# Editing a nanobody against an ECF sigma factor

The target is an RNA polymerase sigma-70 factor of the ECF subfamily, from Flammeovirgaceae. The nanobody's site is a helical surface where aromatic and aliphatic side chains lie among charged and polar ones.

Target sequence: MINEALLDNFLKGDHYAFRIVFEAYSPRVYGMCYGYFKSREDSEELVQDIFVKLWKYRANIDVTRGVEAYLFRMTKNEIINKIRKSELQTVGYSNVESQLYQEENPEEITDFKFKSEKVKTLIEELPEKSKAVFIARRMENKSNKEVAEEFGLSIKTVENHMTRALSFLRKRMVEEDIMIWIVIWCCSQDFFKNL

Starting nanobody: QVKLQQSGGGLVQPGGSLRLSCAASESFTGLNLMGWYRQAPGNQRELVATIFSNGITFYADSVKGRFTISRDNAKNTVYLQMNNLEPGDTAVYYCNLNLLGLYRPNEEYWGQGTQVTVSS

This is the structural model for those sequences.
């Protein structure tokens, strides 16, 4: 957890504070990017761009909502922007090649939707309290503290709900894939509604 | 273990210029940030300038417009061009490197420090 003193130093531009923020959140940001792009190189590049932007716009962060919420919103926007850029290049650059890709790769698009829907279904199967905690943490980007206050629970109890939810999901999917697909589901809810 | 070798600095009159250099002993891939801190006697160490591995830069308000940070990734060296120096710029200047990576330990390194003195 990022304490108040570290957050203050981060907002002032301290390099050590930036490194600690990067350590805390970069694995989850990477998981969000990799889950969609399935390219280590593209995902690592986007993670770098995102954290540089976080640094650049650190003065705009609402301290009451926190760095985590701001960062994940920024990450979702950057993933969407990269998708839009790729689609525009495909349409404007090689319409014939786009048609060939669609015919040759419909299984990747279908598999992506299938896996995303599977994660959604599995989340709905969670015990009611664990599901509510999981959604608040992962989809609404609330901190453990915010969720604990909202639900009248201790922070430890919120952590226990998250651990149990992840264990349940891992039993139903390959462990590495489940973490990535949870991130994709949380990141892409509004995106897939608008597609 | 990475070593940061600083050079440059010295004594200069107000309005003068100096260039600091900081060479890292190894090359790096992935996201990293280098920069300069300074510490005047009796004061806390303060950030002066930041440069990311992709070339994007940031400056403290007190030096913006007067200082320019740059880097040469082929030489693993960061430079700080300091123009229109003021007595308030007198401090020991420290090079800082932070290595950031998903597949490697995150590490911080400091240079030995270089004295900059601006006296009338």

Numbering runs sequentially along each chain and follows no antibody scheme. However plausible they look, the structures and binding effects described here are all computed predictions, with no measurement behind them.

In the starting model, the binder's CDR1 lies against target His15, Phe18, Phe22 and Gln48, while CDR2 covers the area around Val52 and Trp55. CDR3 reaches from target Arg19 across to Tyr30 and Glu44. Each trial edits the best design so far, called the reference, and is compared with it.

## 1. Gly30 to Leu and Phe52 to Met

With Gly30 to Leu and Phe52 to Met, the binder is predicted to hold the target far less firmly. In the reference, Gly30 in CDR1 only grazes target Gln48, while Phe52 in CDR2 nestles against target Phe18, Val52 and Trp55. The variant cannot be placed reliably. A flexible methionine may fill that aromatic patch poorly, or leucine may crowd CDR1. Neither edit is kept.

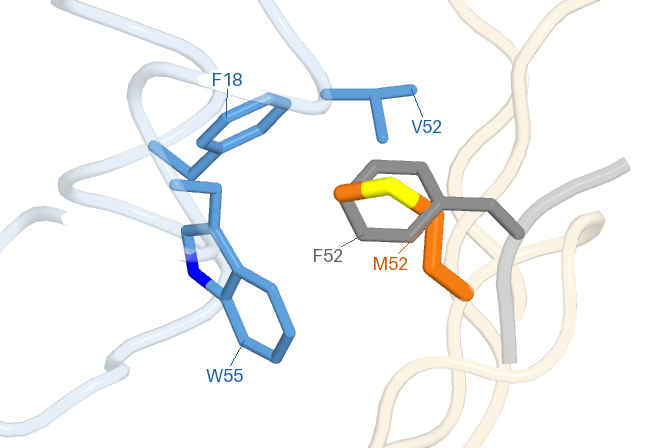
Phe52 to Met beside target Phe18, Val52 and Trp55, with the old side chain gray, the new one orange and target residues blue. Each close-up shows one of several predicted models, with close polar atoms joined by dashes; the discussion ignores those that don't recur across predictions.

## 2. Tyr103 to Phe

The predicted effect of Tyr103 to Phe on affinity is beneficial. This CDR3 tyrosine hydrogen bonds to target Tyr30 and rests against Arg40 and Glu44. Phenylalanine keeps those neighbours but meets Tyr30 through packing, and binder Leu102 gains contact with target Val47. The hydroxyl may cost more to strip of water than its hydrogen bond repays. The variant becomes the reference.

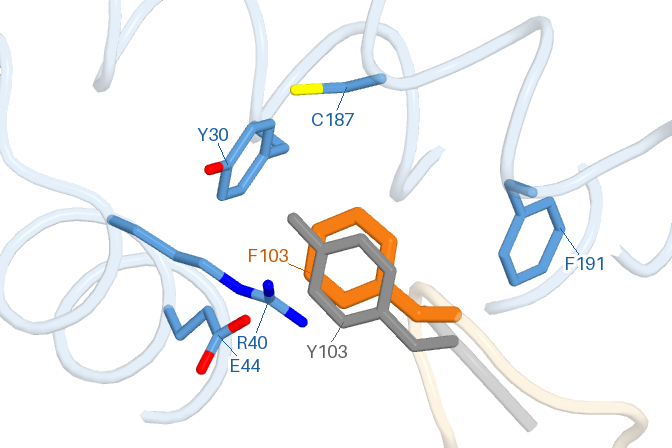
Tyr103 to Phe near target Tyr30, Arg40 and Glu44, with the old binder laid onto the new pose.

## 3. Leu31 to Phe and Asn98 to Arg

When Leu31 to Phe and Asn98 to Arg are introduced, the modelled complex is much weaker. Leu31 in CDR1 normally sits against target Phe22 and Gln48, and Asn98 in CDR3 hydrogen bonds to target Arg19. No trustworthy pose emerges for the variant. The ring could be too bulky, or the new arginine could crowd or repel Arg19. Both edits are dropped.

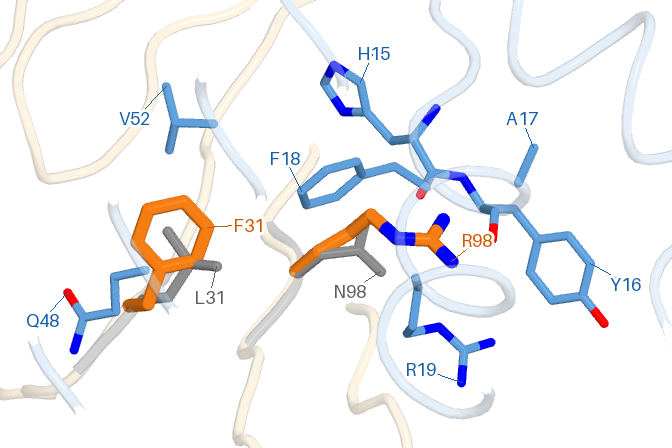
Leu31 to Phe and Asn98 to Arg, laid onto the earlier pose near target His15, Phe18, Arg19 and Gln48.

## 4. Phe52 to His and Leu102 to Ile

The binder with Phe52 to His and Leu102 to Ile is expected to bind far less avidly than the reference. Leu102 in CDR3 contacts target Ser26, Tyr30, Glu44 and Val47, but the variant's placement is too uncertain for comparison. Histidine would bring polar nitrogens into the hydrophobic patch that Phe52 occupies. Losing Phe52 has now twice accompanied a large setback, though never as a lone edit. The reference stands.

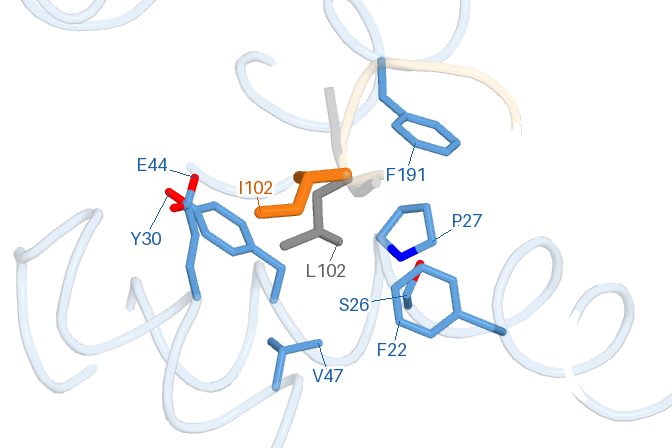
Leu102 to Ile, laid onto the earlier pose near target Ser26, Tyr30, Glu44 and Val47.

## 5. Gly101 to Tyr

For Gly101 to Tyr, the prediction is that binding goes up. Glycine and tyrosine alike merely brush target Phe22 from this CDR3 position, and binder Leu102 loses its contact with target Val47. The contacts do not explain the gain, although replacing glycine might stiffen the loop. Tyr101 is carried forward.

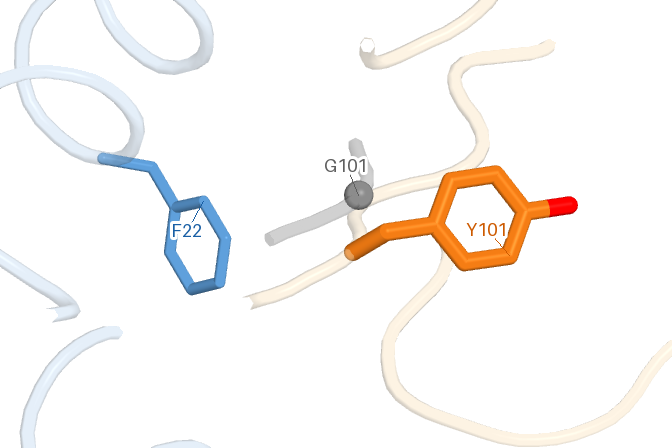
Gly101 to Tyr beside target Phe22.

## 6. Leu100 to Arg

With Leu100 to Arg, the binder's computed hold on the target is much looser. Leu100 in CDR3 lies against target Phe18, Arg19 and Phe22, whereas the arginine variant finds no convincing pose. As a lone edit, this points squarely at position 100. A positive charge is probably unwelcome in a largely hydrophobic spot next to Arg19. The leucine stays.

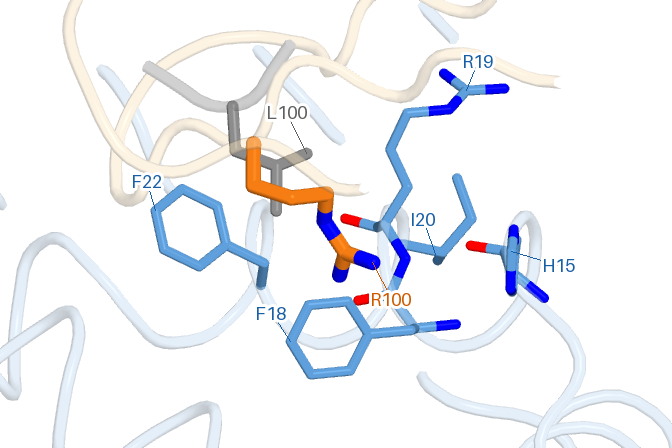
Leu100 to Arg, laid onto the earlier pose near target Phe18, Arg19 and Phe22.

## 7. Leu33 to Phe, Leu100 to Tyr and Glu108 to Arg

The expected effect on affinity of Leu33 to Phe, Leu100 to Tyr and Glu108 to Arg is severely detrimental. In the reference, Leu33 in CDR1 touches target His15 and Phe18, and Glu108 in CDR3 forms a salt bridge with target Arg19. The variant has no dependable pose. Reversing that charge could turn attraction into repulsion, and the new rings could compete for room around Phe18. These causes cannot be separated here, and the set is discarded.

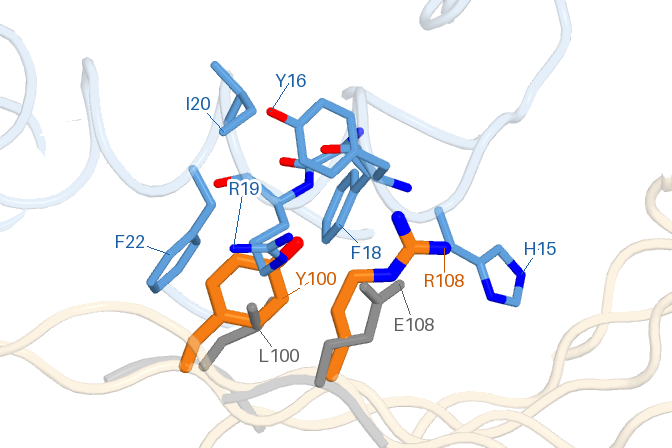
Leu100 to Tyr and Glu108 to Arg, laid onto the earlier pose near target His15, Phe18, Arg19 and Phe22.

## 8. Ile56 to Val and Asn106 to Ser

When Ile56 to Val and Asn106 to Ser are introduced, the predicted complex is tighter. In CDR2, valine preserves isoleucine's contact with target Val52. In CDR3, serine retains asparagine's contacts with target Arg19 and Glu23, including the hydrogen bond to Glu23, and adds a backbone hydrogen bond to that glutamate. The shorter side chain may let the loop settle closer, though either edit could contribute. Both enter the reference.

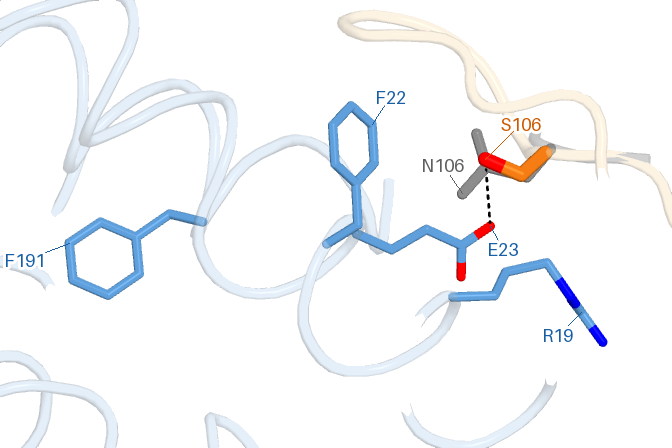
Asn106 to Ser near target Arg19, Phe22 and Glu23.

## 9. Leu102 to Ile

The binder with Leu102 to Ile alone is expected to bind about as avidly as the reference. Leucine here touches target Ser26 and Tyr30, and isoleucine extends that to Phe22, Pro27, Glu44 and Val47. Elsewhere, binder Phe58 trades target Lys56 for Arg58. The wider footprint brings no clear benefit, so the edit is not kept. Its neutrality does suggest that histidine at 52 is the main trouble in trial 4.

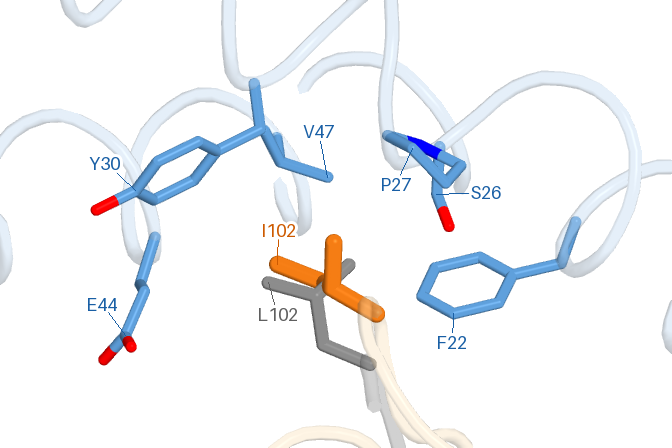
Leu102 to Ile among target Phe22, Ser26, Pro27, Tyr30, Glu44 and Val47.

## 10. Phe58 to Gln and Asn98 to Thr

For Phe58 to Gln with Asn98 to Thr, predicted binding is down. Phe58 in CDR2 leans on target Trp55 and Lys56, while glutamine scarcely reaches them or Arg58. Threonine touches target Arg19 without asparagine's hydrogen bond. Binder Asn96 gains packing against target His15, but binder Tyr37 loses its hydrogen bond to target Asp14, and Glu108 its salt bridge to Arg19. These losses plausibly add up, and the reference is unchanged.

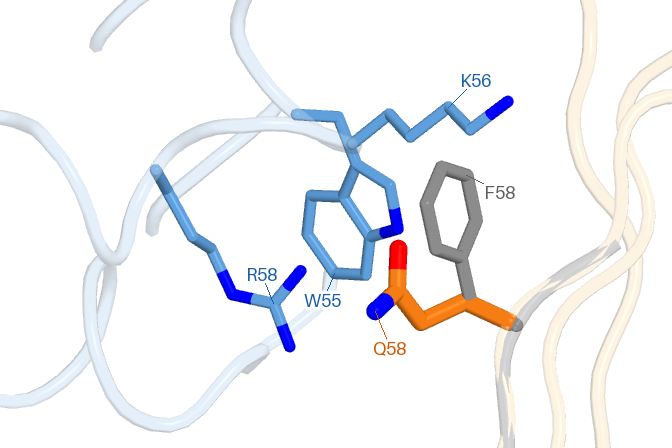
Phe58 to Gln near target Trp55, Lys56 and Arg58, with the old binder laid onto the new pose.

## 11. Ser53 to His, Leu100 to Tyr and Leu102 to Ile

With Ser53 to His, Leu100 to Tyr and Leu102 to Ile, the binder is predicted to hold the target more firmly. His53 in CDR2 skims target Gln48 and Val52, where serine has no lasting contact. Tyr100 takes over leucine's place against target Phe18, Arg19 and Phe22, and Ile102 adds target Pro27 and Val47 to Ser26 and Tyr30.

The pose also shifts. Target Phe18 now meets binder Leu31 instead of Leu33, and framework Tyr37 gives up its hydrogen bonds to target Asp14 and the His15 backbone. Since Ile102 alone is neutral, the gain presumably needs at least one of the other edits. Tyr100 is evidently acceptable in this company, despite trial 7. All three are carried forward.

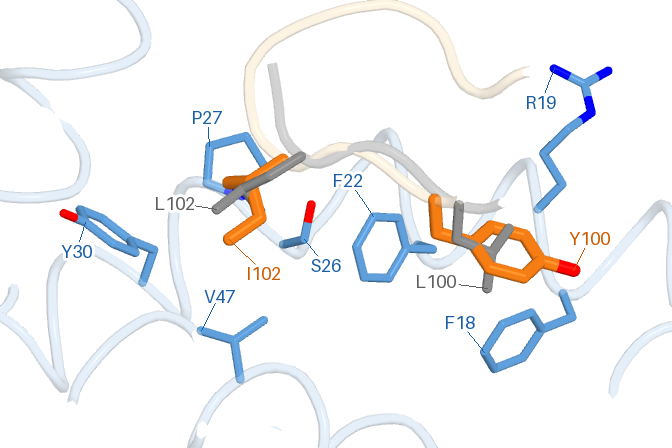
Leu102 to Ile and Leu100 to Tyr against target Phe18, Arg19, Phe22, Ser26, Pro27, Tyr30 and Val47.

## 12. Tyr100 to Ile, Ile102 to Tyr and Pro105 to Lys

The computed effect on affinity of Tyr100 to Ile, Ile102 to Tyr and Pro105 to Lys, all in CDR3, is strongly detrimental. Ile100 keeps the same target neighbours, and position 105 remains at the fringe of target Glu23. Tyr102 retains target Val47 but leaves Ser26, Pro27 and Tyr30 for Phe22 and Glu44, hydrogen bonding to Gln48 and the Glu44 backbone. Binder Leu33 and Tyr37 regain the contacts lost in trial 11.

The added hydrogen bonds do not rescue the variant, which is dropped. Leaving the Tyr30 patch, removing the ring at 100 or losing proline's rigidity might each be responsible.

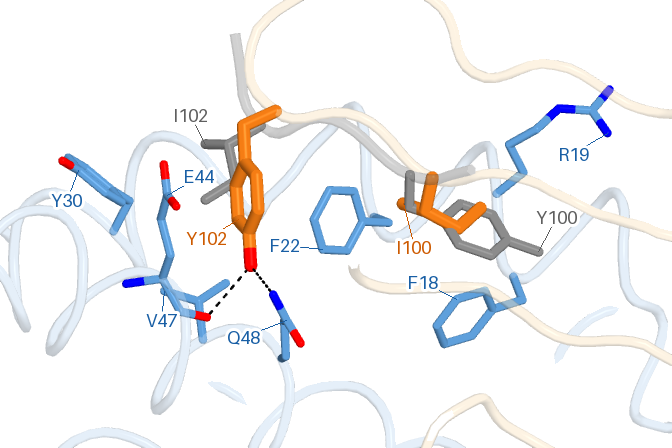
Ile102 to Tyr and Tyr100 to Ile near target Phe18, Phe22, Tyr30, Glu44 and Gln48.

## 13. Leu31 to Ile and Leu33 to Tyr

When Leu31 to Ile and Leu33 to Tyr are introduced into CDR1, the modelled complex is weaker. Isoleucine keeps target Phe22 and Gln48 but loses Phe18, while tyrosine contacts target His15 as leucine does. Branching nearer the backbone may limit the reach of position 31, though the bulk at 33 could also matter. Both leucines stay.

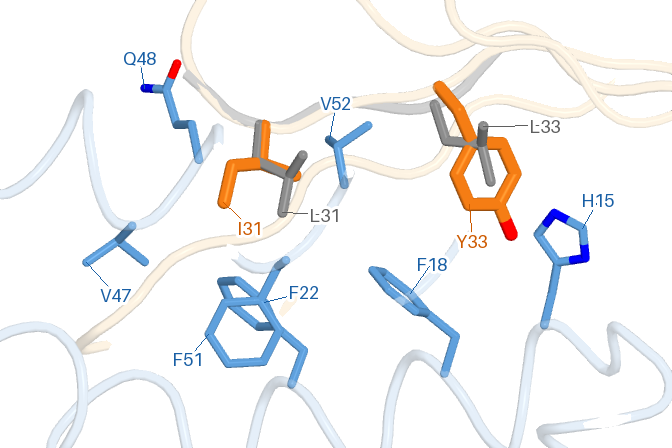
Leu31 to Ile and Leu33 to Tyr near target His15, Phe18, Phe22 and Gln48.

## 14. Phe58 to Glu and Asn98 to Lys

The binder with Phe58 to Glu and Asn98 to Lys is expected to bind more avidly than the reference. In the shifted pose, binder Phe58 lies against target His15 and Arg58, and Asn98 has no steady partner. Glutamate forms a salt bridge with target Arg58 and a hydrogen bond to Trp55, while Lys98 settles against His15. Charge pairing, unavailable to the glutamine of trial 10, is an attractive explanation, but the poses differ and lysine may share the credit. Both edits are kept.

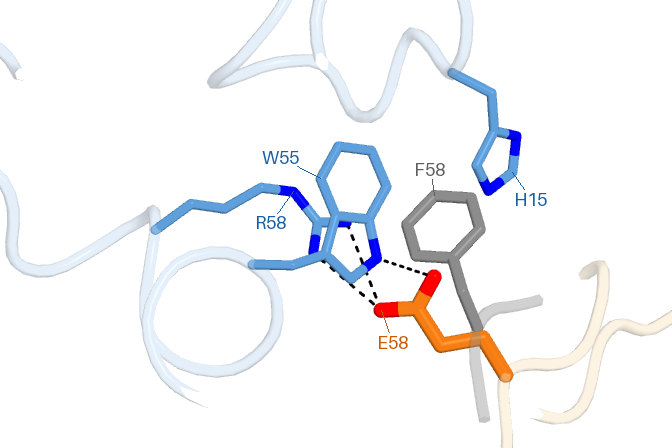
Binder Phe58 to Glu near target His15, Trp55 and Arg58.

## 15. Phe103 to Ala

For Phe103 to Ala, predicted binding is essentially flat. The ring rests on target Pro27 and Tyr30, whereas alanine makes no persistent contact. That packing seems to contribute little in this pose, which fits the idea that the gain in trial 2 comes from shedding the hydroxyl. The reference retains Phe103.

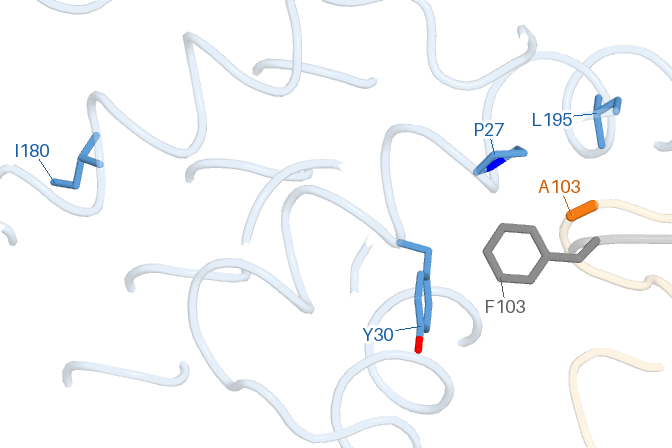
Phe103 to Ala near target Pro27 and Tyr30.

## The best design

The best design is that of trial 14, predicted to bind far better than the start. It carries Ser53 to His, Ile56 to Val, Phe58 to Glu, Asn98 to Lys, Leu100 to Tyr, Gly101 to Tyr, Leu102 to Ile, Tyr103 to Phe and Asn106 to Ser. Its interface is modelled with confidence.

Final sequence: QVKLQQSGGGLVQPGGSLRLSCAASESFTGLNLMGWYRQAPGNQRELVATIFHNGVTEYADSVKGRFTISRDNAKNTVYLQMNNLEPGDTAVYYCNLKLYYIFRPSEEYWGQGTQVTVSS

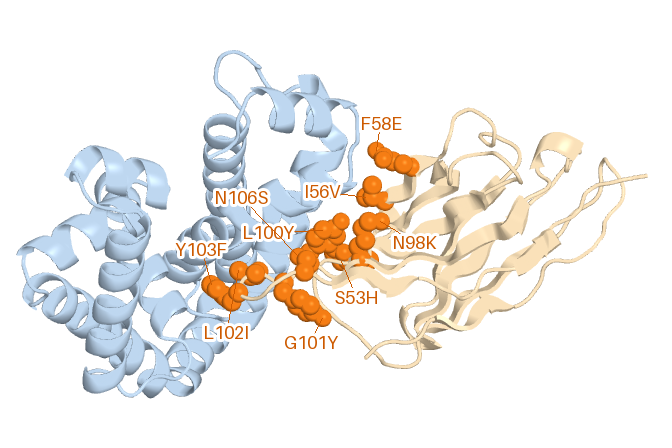
The whole final complex, with the target pale blue, the binder pale orange and side chains that differ from the start as orange spheres.

## What this target wants from a binder

The predictions favor a hydrophobic centre over target Phe18, Phe22, Val52 and Trp55, supplied by binder Leu31, Phe52, Val56 and a tyrosine or leucine at 100. Beside it, leucine or isoleucine at 102 suits the surface around target Ser26 and Tyr30. Tyrosine is preferred to glycine at 101 for unclear reasons. At 103, phenylalanine does better than tyrosine, yet the ring appears dispensable in the final pose.

Around that centre, the favored design pairs binder Glu58 with target Arg58 and Trp55, and a small polar Ser106 with target Glu23, while binder Leu33 and Lys98 cover target His15. Support for these choices comes from combined edits, so their individual worth is uncertain.

The clearest thing to avoid is arginine at 100. Combined edits also argue against replacing Phe52, altering Leu31, enlarging Leu33, putting tyrosine at 102 or reversing the charge of Glu108. Extra contacts alone are no assurance of tighter predicted binding.